The starting design was a 124-residue nanobody directed at a DUF2267 domain-containing protein from Hyphomicrobiales.

Target sequence: MAGTSISTLTHSAQQAQEWVNELALDLSWSHPRAYRLLRCVLHQIRDWLPQEEMADLSAQLPTLIRGVYFEGWDPLVPPVWERLRVVSE

Starting nanobody: QVKLEESGGGLVQAGGSLRLSCAASERILRASNVAWFRQAPGAEREFVAVIFLIGGITYYADSVKGRFTISRDNAKVTVYLQMNNLKREDTAVYFCAVQEFLVDGDSFEPTIYWGQGTQVTVSS

The predicted pose of the binder on its target:
Amino acid sequence: MAGTSISTLTHSAQQAQEWVNELALDLSWSHPRAYRLLRCVLHQIRDWLPQEEMADLSAQLPTLIRGVYFEGWDPLVPPVWERLRVVSE
Amino acid sequence: QVKLEESGGGLVQAGGSLRLSCAASERILRASNVAWFRQAPGAEREFVAVIFLIGGITYYADSVKGRFTISRDNAKVTVYLQMNNLKREDTAVYFCAVQEFLVDGDSFEPTIYWGQGTQVTVSS
């Protein structure tokens, strides 16, 4: 068989790696740790935004990052900002 | 412990501008989402704006969209809320809220810190 690299898939992996590399450099962390933070932050962004804005943002993400962004998403959970406004210490 | 210092509040005429600052004494903001909330007398605390850790992504409440801008300095130690075209309805105590993802070990359960608040009063 000829080469199996599909340029769209390869590019998506490159972009995801670049995001992790940049975060790891900024924090002086290992790449696996930076990846775990990226995942948590993406989930917080996803859950913070109203559905329309959340979907619009997702379209701007690299493909693999978009997959991580939607992992475990529950559209029935209220946005984070609604849950935070009632807490005052 | 983490202390958040809000500043920049005050009295301003309608149509005017103010810039609020939220600073931490530690490097917490580099691994944090930062939001502003406000609370008018007799009302519940309401969301104003948030700047996320990644990509400088921001989101605003509809009531302030187009008038307020949240930003983070290059050193990631101060978050600003630029408030333009202020209205009487913007009168409130403004609170900085920091969702820190930094933890001992590998768990990234966010911890939320609140500032003491800074008063913004808009006169007509």

Residues are numbered sequentially along each chain, not by an antibody scheme. The nanobody lay across a largely helical surface, enclosing target Trp48 with its Ala35, Phe37, Phe47, Val50, Phe52 and Tyr59. Its CDR2 residues Leu53 and Ile54 and CDR3 residues Phe101 and Phe108 covered a hydrophobic patch around target Leu37, Cys40 and Val41. At the edge, binder Arg30 and Lys76 made polar contacts with target Asp26.

All structures and effects on binding described here were computed, not measured. Each mutant was built on the best design so far and compared with it.

## Mutant 1: positions 54 and 108

Ile54Trp + Phe108Ile was predicted to hurt binding. The tryptophan reached target Glu22 and Leu23 but gave up Leu42, and the pose shifted. Binder Ile108 kept the phenylalanine's partners, target Arg36, Leu37 and Cys40. Both positions stayed hydrophobic, so a poorer match of shape may have been responsible.

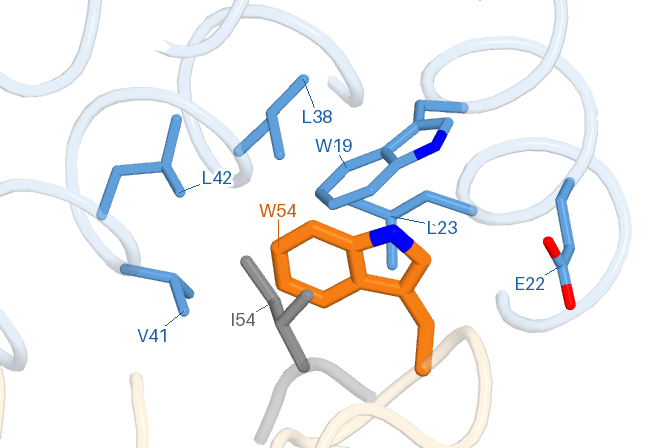
Ile54Trp, with the old side chain in gray, the new one in orange, and target residues including Trp19, Glu22, Leu23 and Leu42 in blue. These views use one predicted model apiece and draw its polar contacts as dashes; the text counts only contacts that most of the models share.

## Mutant 2: positions 59 and 106

Judged against the starting design, Tyr59Arg + Asp106Leu had a looser predicted hold. The tyrosine had rested against target Trp48, Leu49, Pro50 and Glu53, whereas arginine kept only Leu49 and a salt bridge to Glu53. Binder position 106 made no lasting contact in either form. The new charge pair may not have repaid the lost packing.

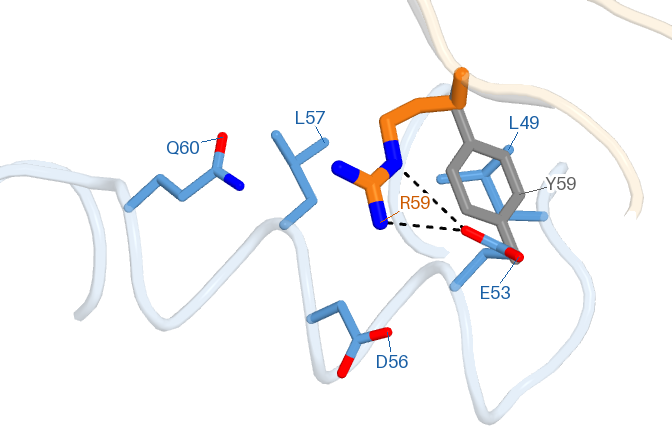
Tyr59Arg near target Leu49 and Glu53, with the old binder overlaid on the new pose.

## Mutant 3: positions 33 and 101

For Asn33Ala + Phe101Leu, the computed verdict was favorable. The asparagine had only grazed target Val41 and Gln44, but alanine settled against Gln44 and Trp48 as the pose shifted. Binder Leu101 retained target Cys40, Val41 and Gln44 and released Leu37, which binder Ala31 picked up. The smaller nonpolar side chains plausibly let the surfaces fit more closely. Both mutations were carried forward.

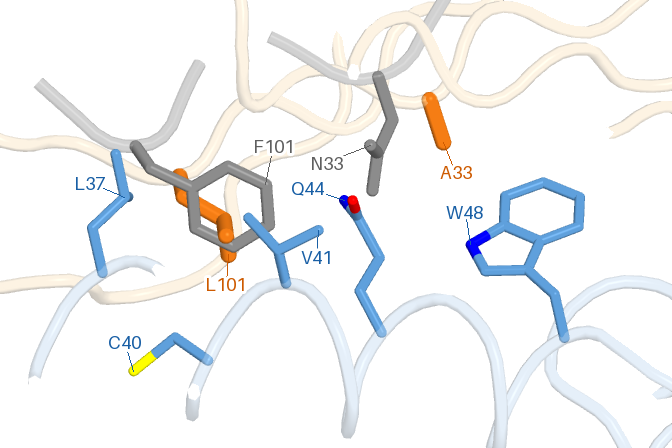
Phe101Leu and Asn33Ala beside target Leu37, Cys40, Val41, Gln44 and Trp48.

## Mutant 4: positions 31 and 50

Once Ala31Glu + Val50Trp was in the sequence, predicted affinity was much lower. Binder position 31 still met target Leu37, now setting a charge beside a hydrophobic residue. Binder Trp50 touched target Ile45 as well as Trp48, but the nanobody moved and its Ala33 lost target Gln44 and Trp48. Either charge burial or crowding could explain the result.

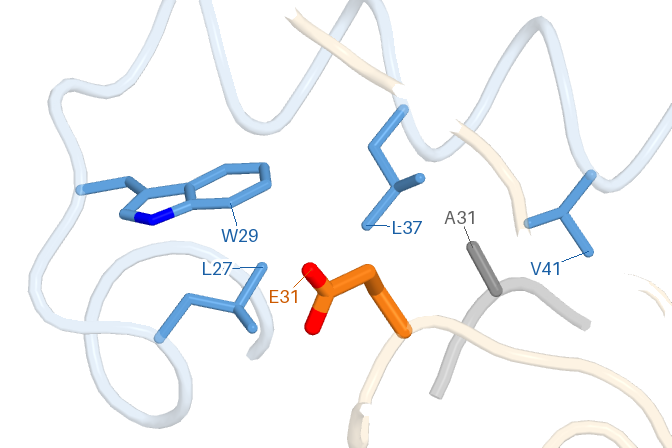
Ala31Glu among target Leu27, Trp29, Leu37 and Val41.

## Mutant 5: positions 33 and 101

After Ala33His + Leu101His, modelled affinity fell sharply. Binder His33 gained a hydrogen bond to target Trp48, and binder His101 one to target Gln44. However, His101 left target Cys40 for Leu37, and in the altered pose binder Ala31 and Phe52 lost contacts. The new bonds apparently did not compensate for fitting polar rings where small aliphatic groups had been.

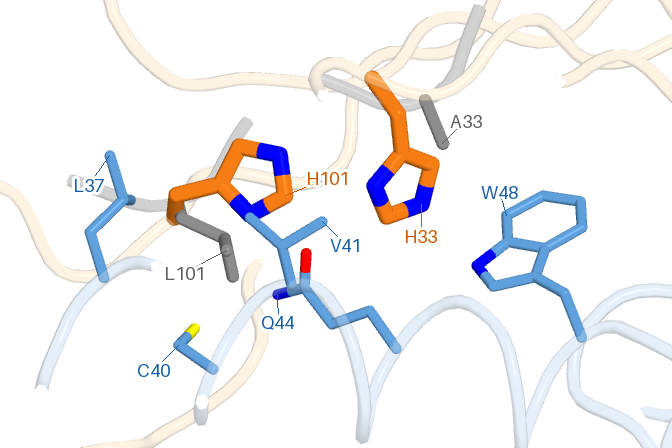
Leu101His and Ala33His with target Cys40, Val41, Gln44 and Trp48.

## Mutant 6: positions 30 and 103

Arg30Asn + Val103Ile gave a worse predicted binder. Asparagine, shorter and uncharged, lost the arginine's salt bridge to target Asp26. The valine had leaned on target Trp29, while isoleucine merely brushed target Arg33. Binder Ala33 also came away from target Gln44 and Trp48, so the cost may have extended beyond the mutated sites.

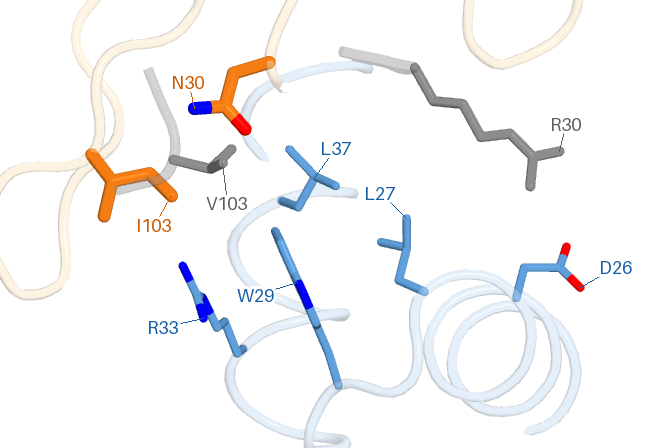
Val103Ile and Arg30Asn near target Asp26, Trp29 and Arg33.

## Mutant 7: positions 59 and 108

Tyr59Leu + Phe108Ile was predicted to hurt binding badly. As the pose changed, binder Leu59 left target Leu49 and Pro50 and lay against Glu53, Asp56 and Leu57, with no means of hydrogen bonding to the two acids. Binder Ile108 kept target Leu37 and Cys40 but lost Trp29 and Arg36, suggesting that the broad phenyl ring covered this site better.

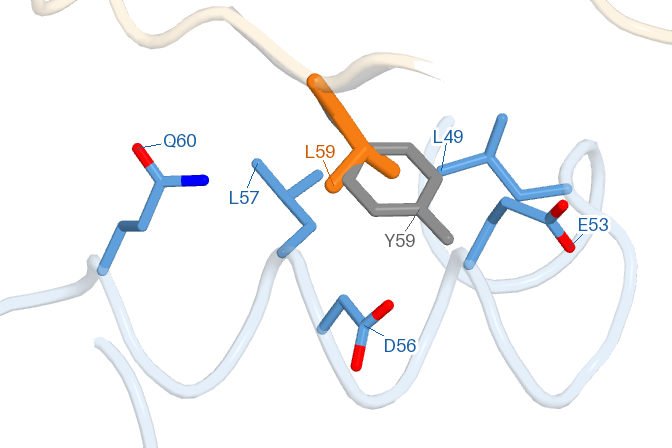
Tyr59Leu near target Glu53, Asp56 and Leu57, with the old binder superposed on the new pose.

## Mutant 8: positions 31 and 59

Against the best design so far, Ala31Pro + Tyr59Leu had a far looser modelled hold. Proline, which constrains the backbone, lost the alanine's contact with target Leu37. Binder Leu59 again moved beside target Glu53, Asp56 and Leu57. The recurrence cast suspicion on the leucine, although it was never tested alone.

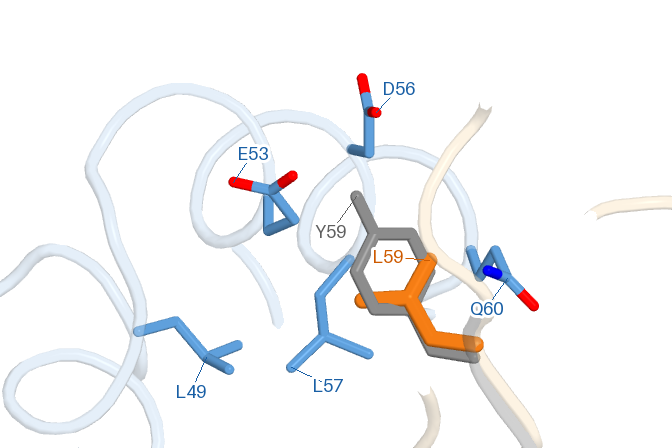
Tyr59Leu with target Leu49, Glu53, Asp56 and Leu57, the old binder laid over the new pose.

## Mutant 9: positions 30 and 103

The computed verdict on Arg30Leu + Val103Glu was favorable. Binder position 103 exchanged its contact with target Trp29 for a salt bridge to target Arg33. Binder Leu30 only skimmed target Leu27, and the salt bridges from binder Arg30 to target Asp26 and binder Asp106 to target Arg36 disappeared. The new charge pair may have been better placed than those it replaced, though the leucine could also have contributed. Both mutations were kept.

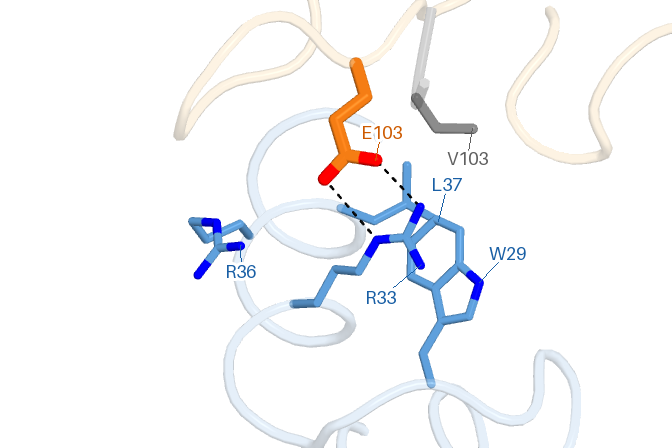
Val103Glu beside target Trp29, Arg33, Arg36 and Leu37.

## Mutant 10: positions 31 and 99

With Ala31Phe + Gln99Met in place, expected affinity was lower. The glutamine had hydrogen bonded to target Gln44 and Trp48. Methionine, similar in length but lacking the amide, touched both without those bonds. Binder Phe31, despite its size, lost target Leu37 and found no stable partner. Either loss could have mattered.

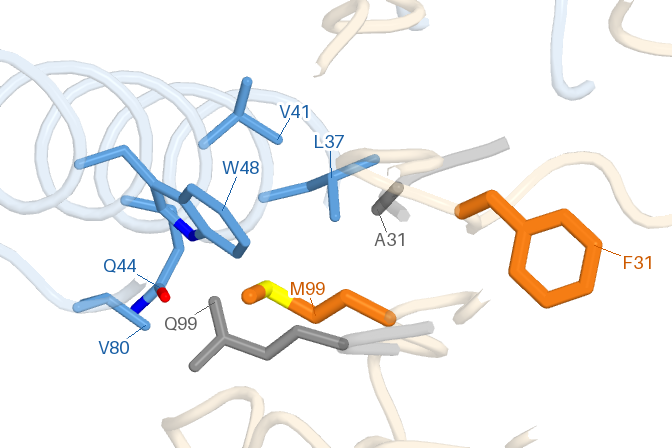
Gln99Met and Ala31Phe with target Leu37, Gln44 and Trp48.

## Mutant 11: positions 101 and 107

After Leu101Tyr + Ser107Phe, predicted affinity was much lower. Tyrosine kept all the leucine's partners and added target Leu37, while binder position 107 went from no stable contact to a glancing one with target Arg36. These contacts did not explain the drop, although a bulky ring with a hydroxyl might suit the hydrophobic patch poorly.

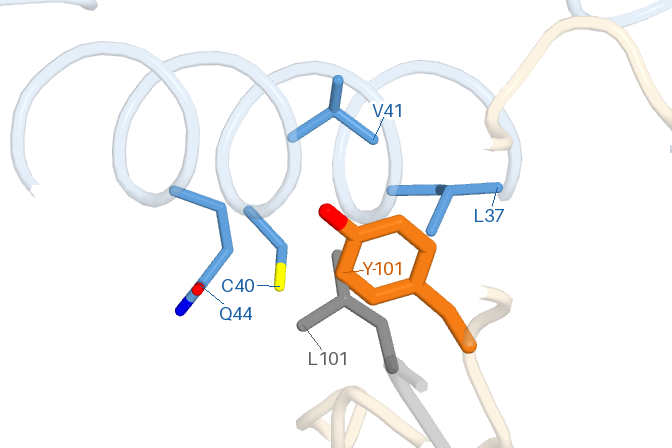
Leu101Tyr against target Leu37, Cys40, Val41 and Gln44.

## Mutant 12: positions 33 and 103

Ala33Asn + Glu103Val made a far worse binder in the prediction. Both mutations restored starting residues. Asparagine gave up the alanine's close fit against target Gln44 and Trp48, and valine could not maintain the salt bridge to target Arg33. This supported a role for binder Ala33, Glu103 or both in the earlier gains, without separating them.

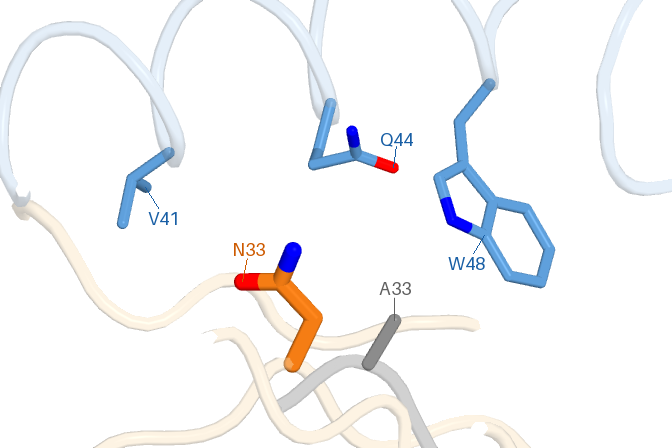
Ala33Asn near target Val41, Gln44 and Trp48.

## Mutant 13: positions 50 and 99

Val50Met + Gln99Val was predicted to weaken binding greatly. Both new side chains touched target Trp48, but binder position 99 lost its hydrogen bonds to target Gln44 and Trp48. As in mutant 10, nonpolar contact seemed a poor substitute for the glutamine's amide. The longer methionine may also have crowded the site.

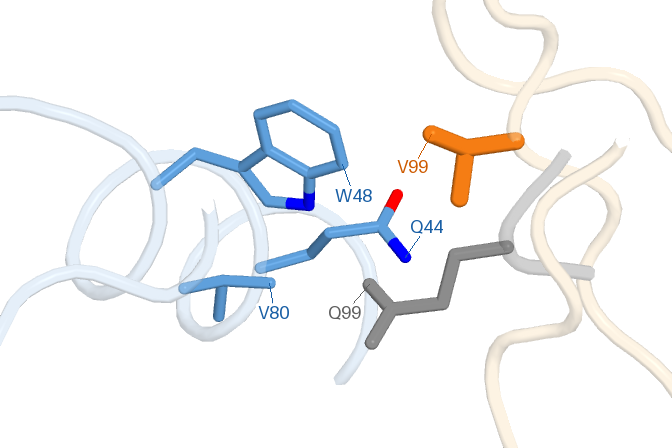
Gln99Val with target Gln44, Trp48 and Val80.

## Mutant 14: positions 32 and 106

Compared with the best design so far, Ser32Ala + Asp106Glu had a looser computed hold. Removing the serine hydroxyl left the marginal contact with target Gln44 as it was, and lengthening the acid preserved a backbone hydrogen bond to target Arg36. The contacts offered no explanation for the decline.

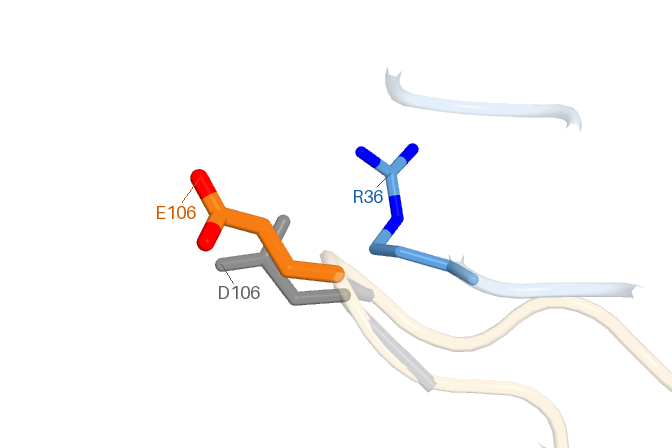
Asp106Glu beside target Arg36.

## Mutant 15: positions 32 and 103

For Ser32Tyr + Glu103Pro, the predicted effect on binding was strongly unfavorable. Tyrosine reached target Val41, but proline abolished the salt bridge to target Arg33, and binder Ile57 lost target Ile45. The result again fitted a useful role for the glutamate, although a stiffer CDR3 or the tyrosine's bulk could have shared the blame.

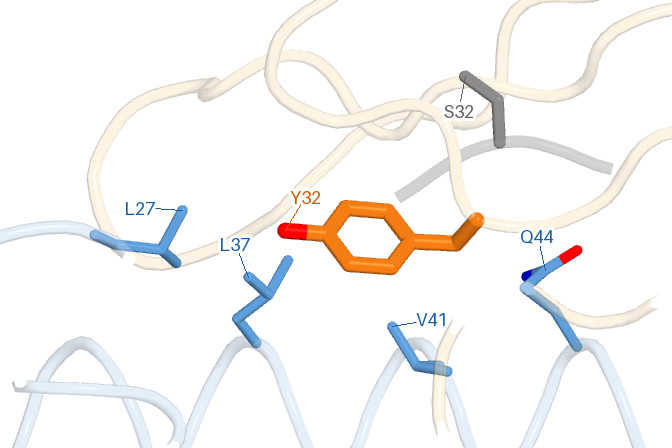
Ser32Tyr among target Leu27, Leu37, Val41 and Gln44.

## Mutant 16: positions 32 and 59

Once Ser32Gly + Tyr59Thr was introduced, predicted affinity was higher. Threonine gave up target Pro50 but stayed against Leu49 and hydrogen bonded to Glu53, its methyl and hydroxyl groups suiting this mixed surface. Binder Lys65 also gained a salt bridge to target Glu53, and binder Ile54 reached target Leu23. Glycine, like serine, hardly met target Gln44, so any benefit from it may have come through backbone freedom. Both mutations were carried forward.

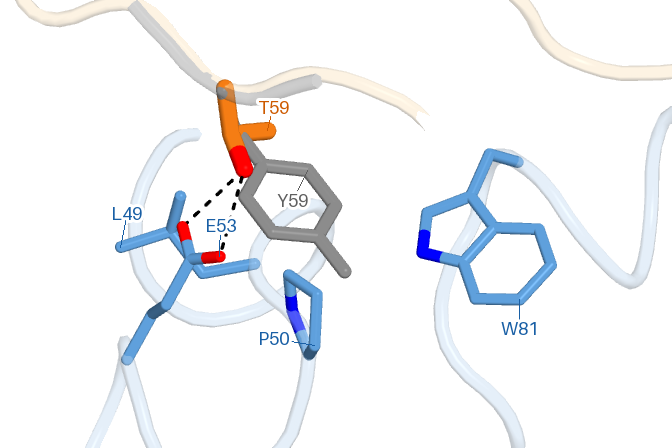
Tyr59Thr with target Leu49, Pro50, Glu53 and Trp81.

## Mutant 17: positions 52 and 57

After Phe52Leu + Ile57Val, modelled affinity dropped steeply. Leucine kept target Ile45 and Trp48 but lost Gln44, and valine exchanged target Ile45 and Leu57 for Leu49. The pose shifted, separating binder Phe47 from target Trp48 and binder Lys65 from target Glu53. Trimming both side chains probably removed packing that had held CDR2 in place.

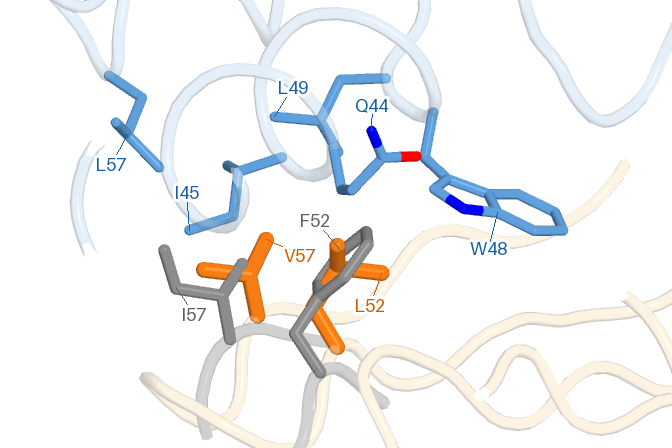
Phe52Leu and Ile57Val near target Gln44, Ile45, Trp48, Leu49 and Leu57.

## Mutant 18: positions 35 and 52

Ala35Glu + Phe52Leu gave a much worse predicted binder. Glutamate added a hydrogen bond to target Trp48, but the nanobody moved and its Ala33 and Phe47 lost that residue. Binder Leu52 left target Gln44, Ile45 and Trp48 for Trp19. Adding a charge while removing an aromatic ring likely disrupted the nonpolar pocket around target Trp48.

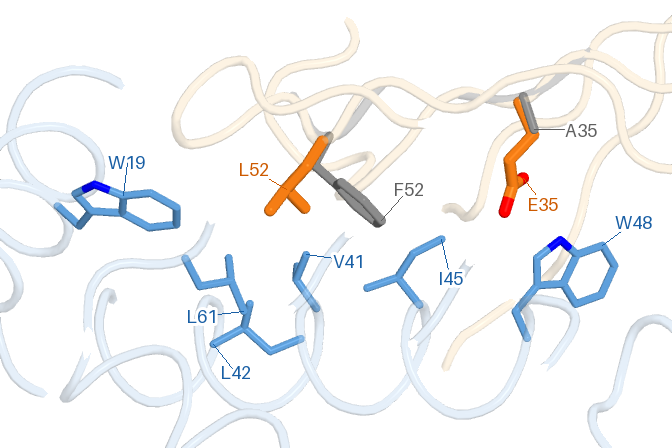
Phe52Leu and Ala35Glu near target Trp19, Ile45 and Trp48, with the old binder overlaid on the new pose.

## The resulting design

The best design overall was mutant 16, which carried Arg30Leu + Ser32Gly + Asn33Ala + Tyr59Thr + Phe101Leu + Val103Glu. It was predicted to bind far better than the starting design, and its interface was modelled with confidence.

Final nanobody: QVKLEESGGGLVQAGGSLRLSCAASERILLAGAVAWFRQAPGAEREFVAVIFLIGGITTYADSVKGRFTISRDNAKVTVYLQMNNLKREDTAVYFCAVQELLEDGDSFEPTIYWGQGTQVTVSS

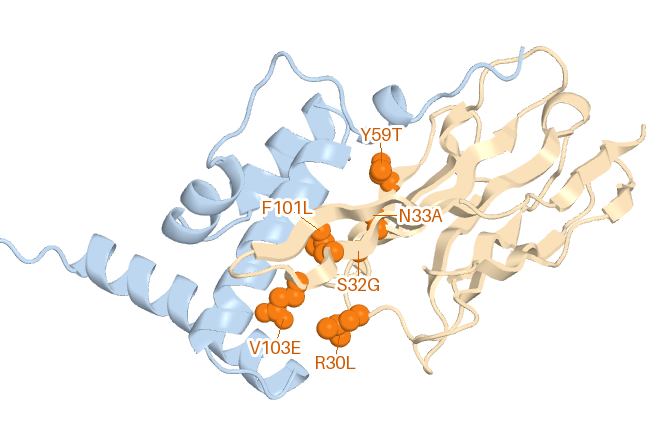
The final complex, with the target in pale blue, the binder in pale orange and side chains that differ from the start as orange spheres.

Because mutations came in pairs, preferences at single positions remain inferences. The predictions favored a nonpolar pocket around target Trp48, with small binder residues at Ala33, Ala35 and Val50 and aromatic ones at Phe37, Phe47 and Phe52. Beside it, binder Gln99 supplied hydrogen bonds to target Gln44 and Trp48. The patch around target Leu37, Cys40 and Val41 was best covered by the binder's small Ala31, aliphatic Ile54 and Leu101, and aromatic Phe108, while binder Ile57 spanned target Ile45 and Leu57.

At the rim, the predictions favored an acid at binder position 103 facing target Arg33, and threonine at binder position 59 joining Lys65 to engage target Glu53. Binder Gln39, Glu44, Arg45, Ile112 and Trp114 also met the target's tail from Leu84 to Ser88, though none was varied.

The changes to avoid, by these predictions, were bulk or charge at binder positions 31, 33, 35 and 50, rings at 101, nonpolar residues at 99 and 103, leucine at 59, and loss of the phenyl rings at 52 and 108. An added hydrogen bond or salt bridge was generally not favored when it came at the expense of the central hydrophobic fit.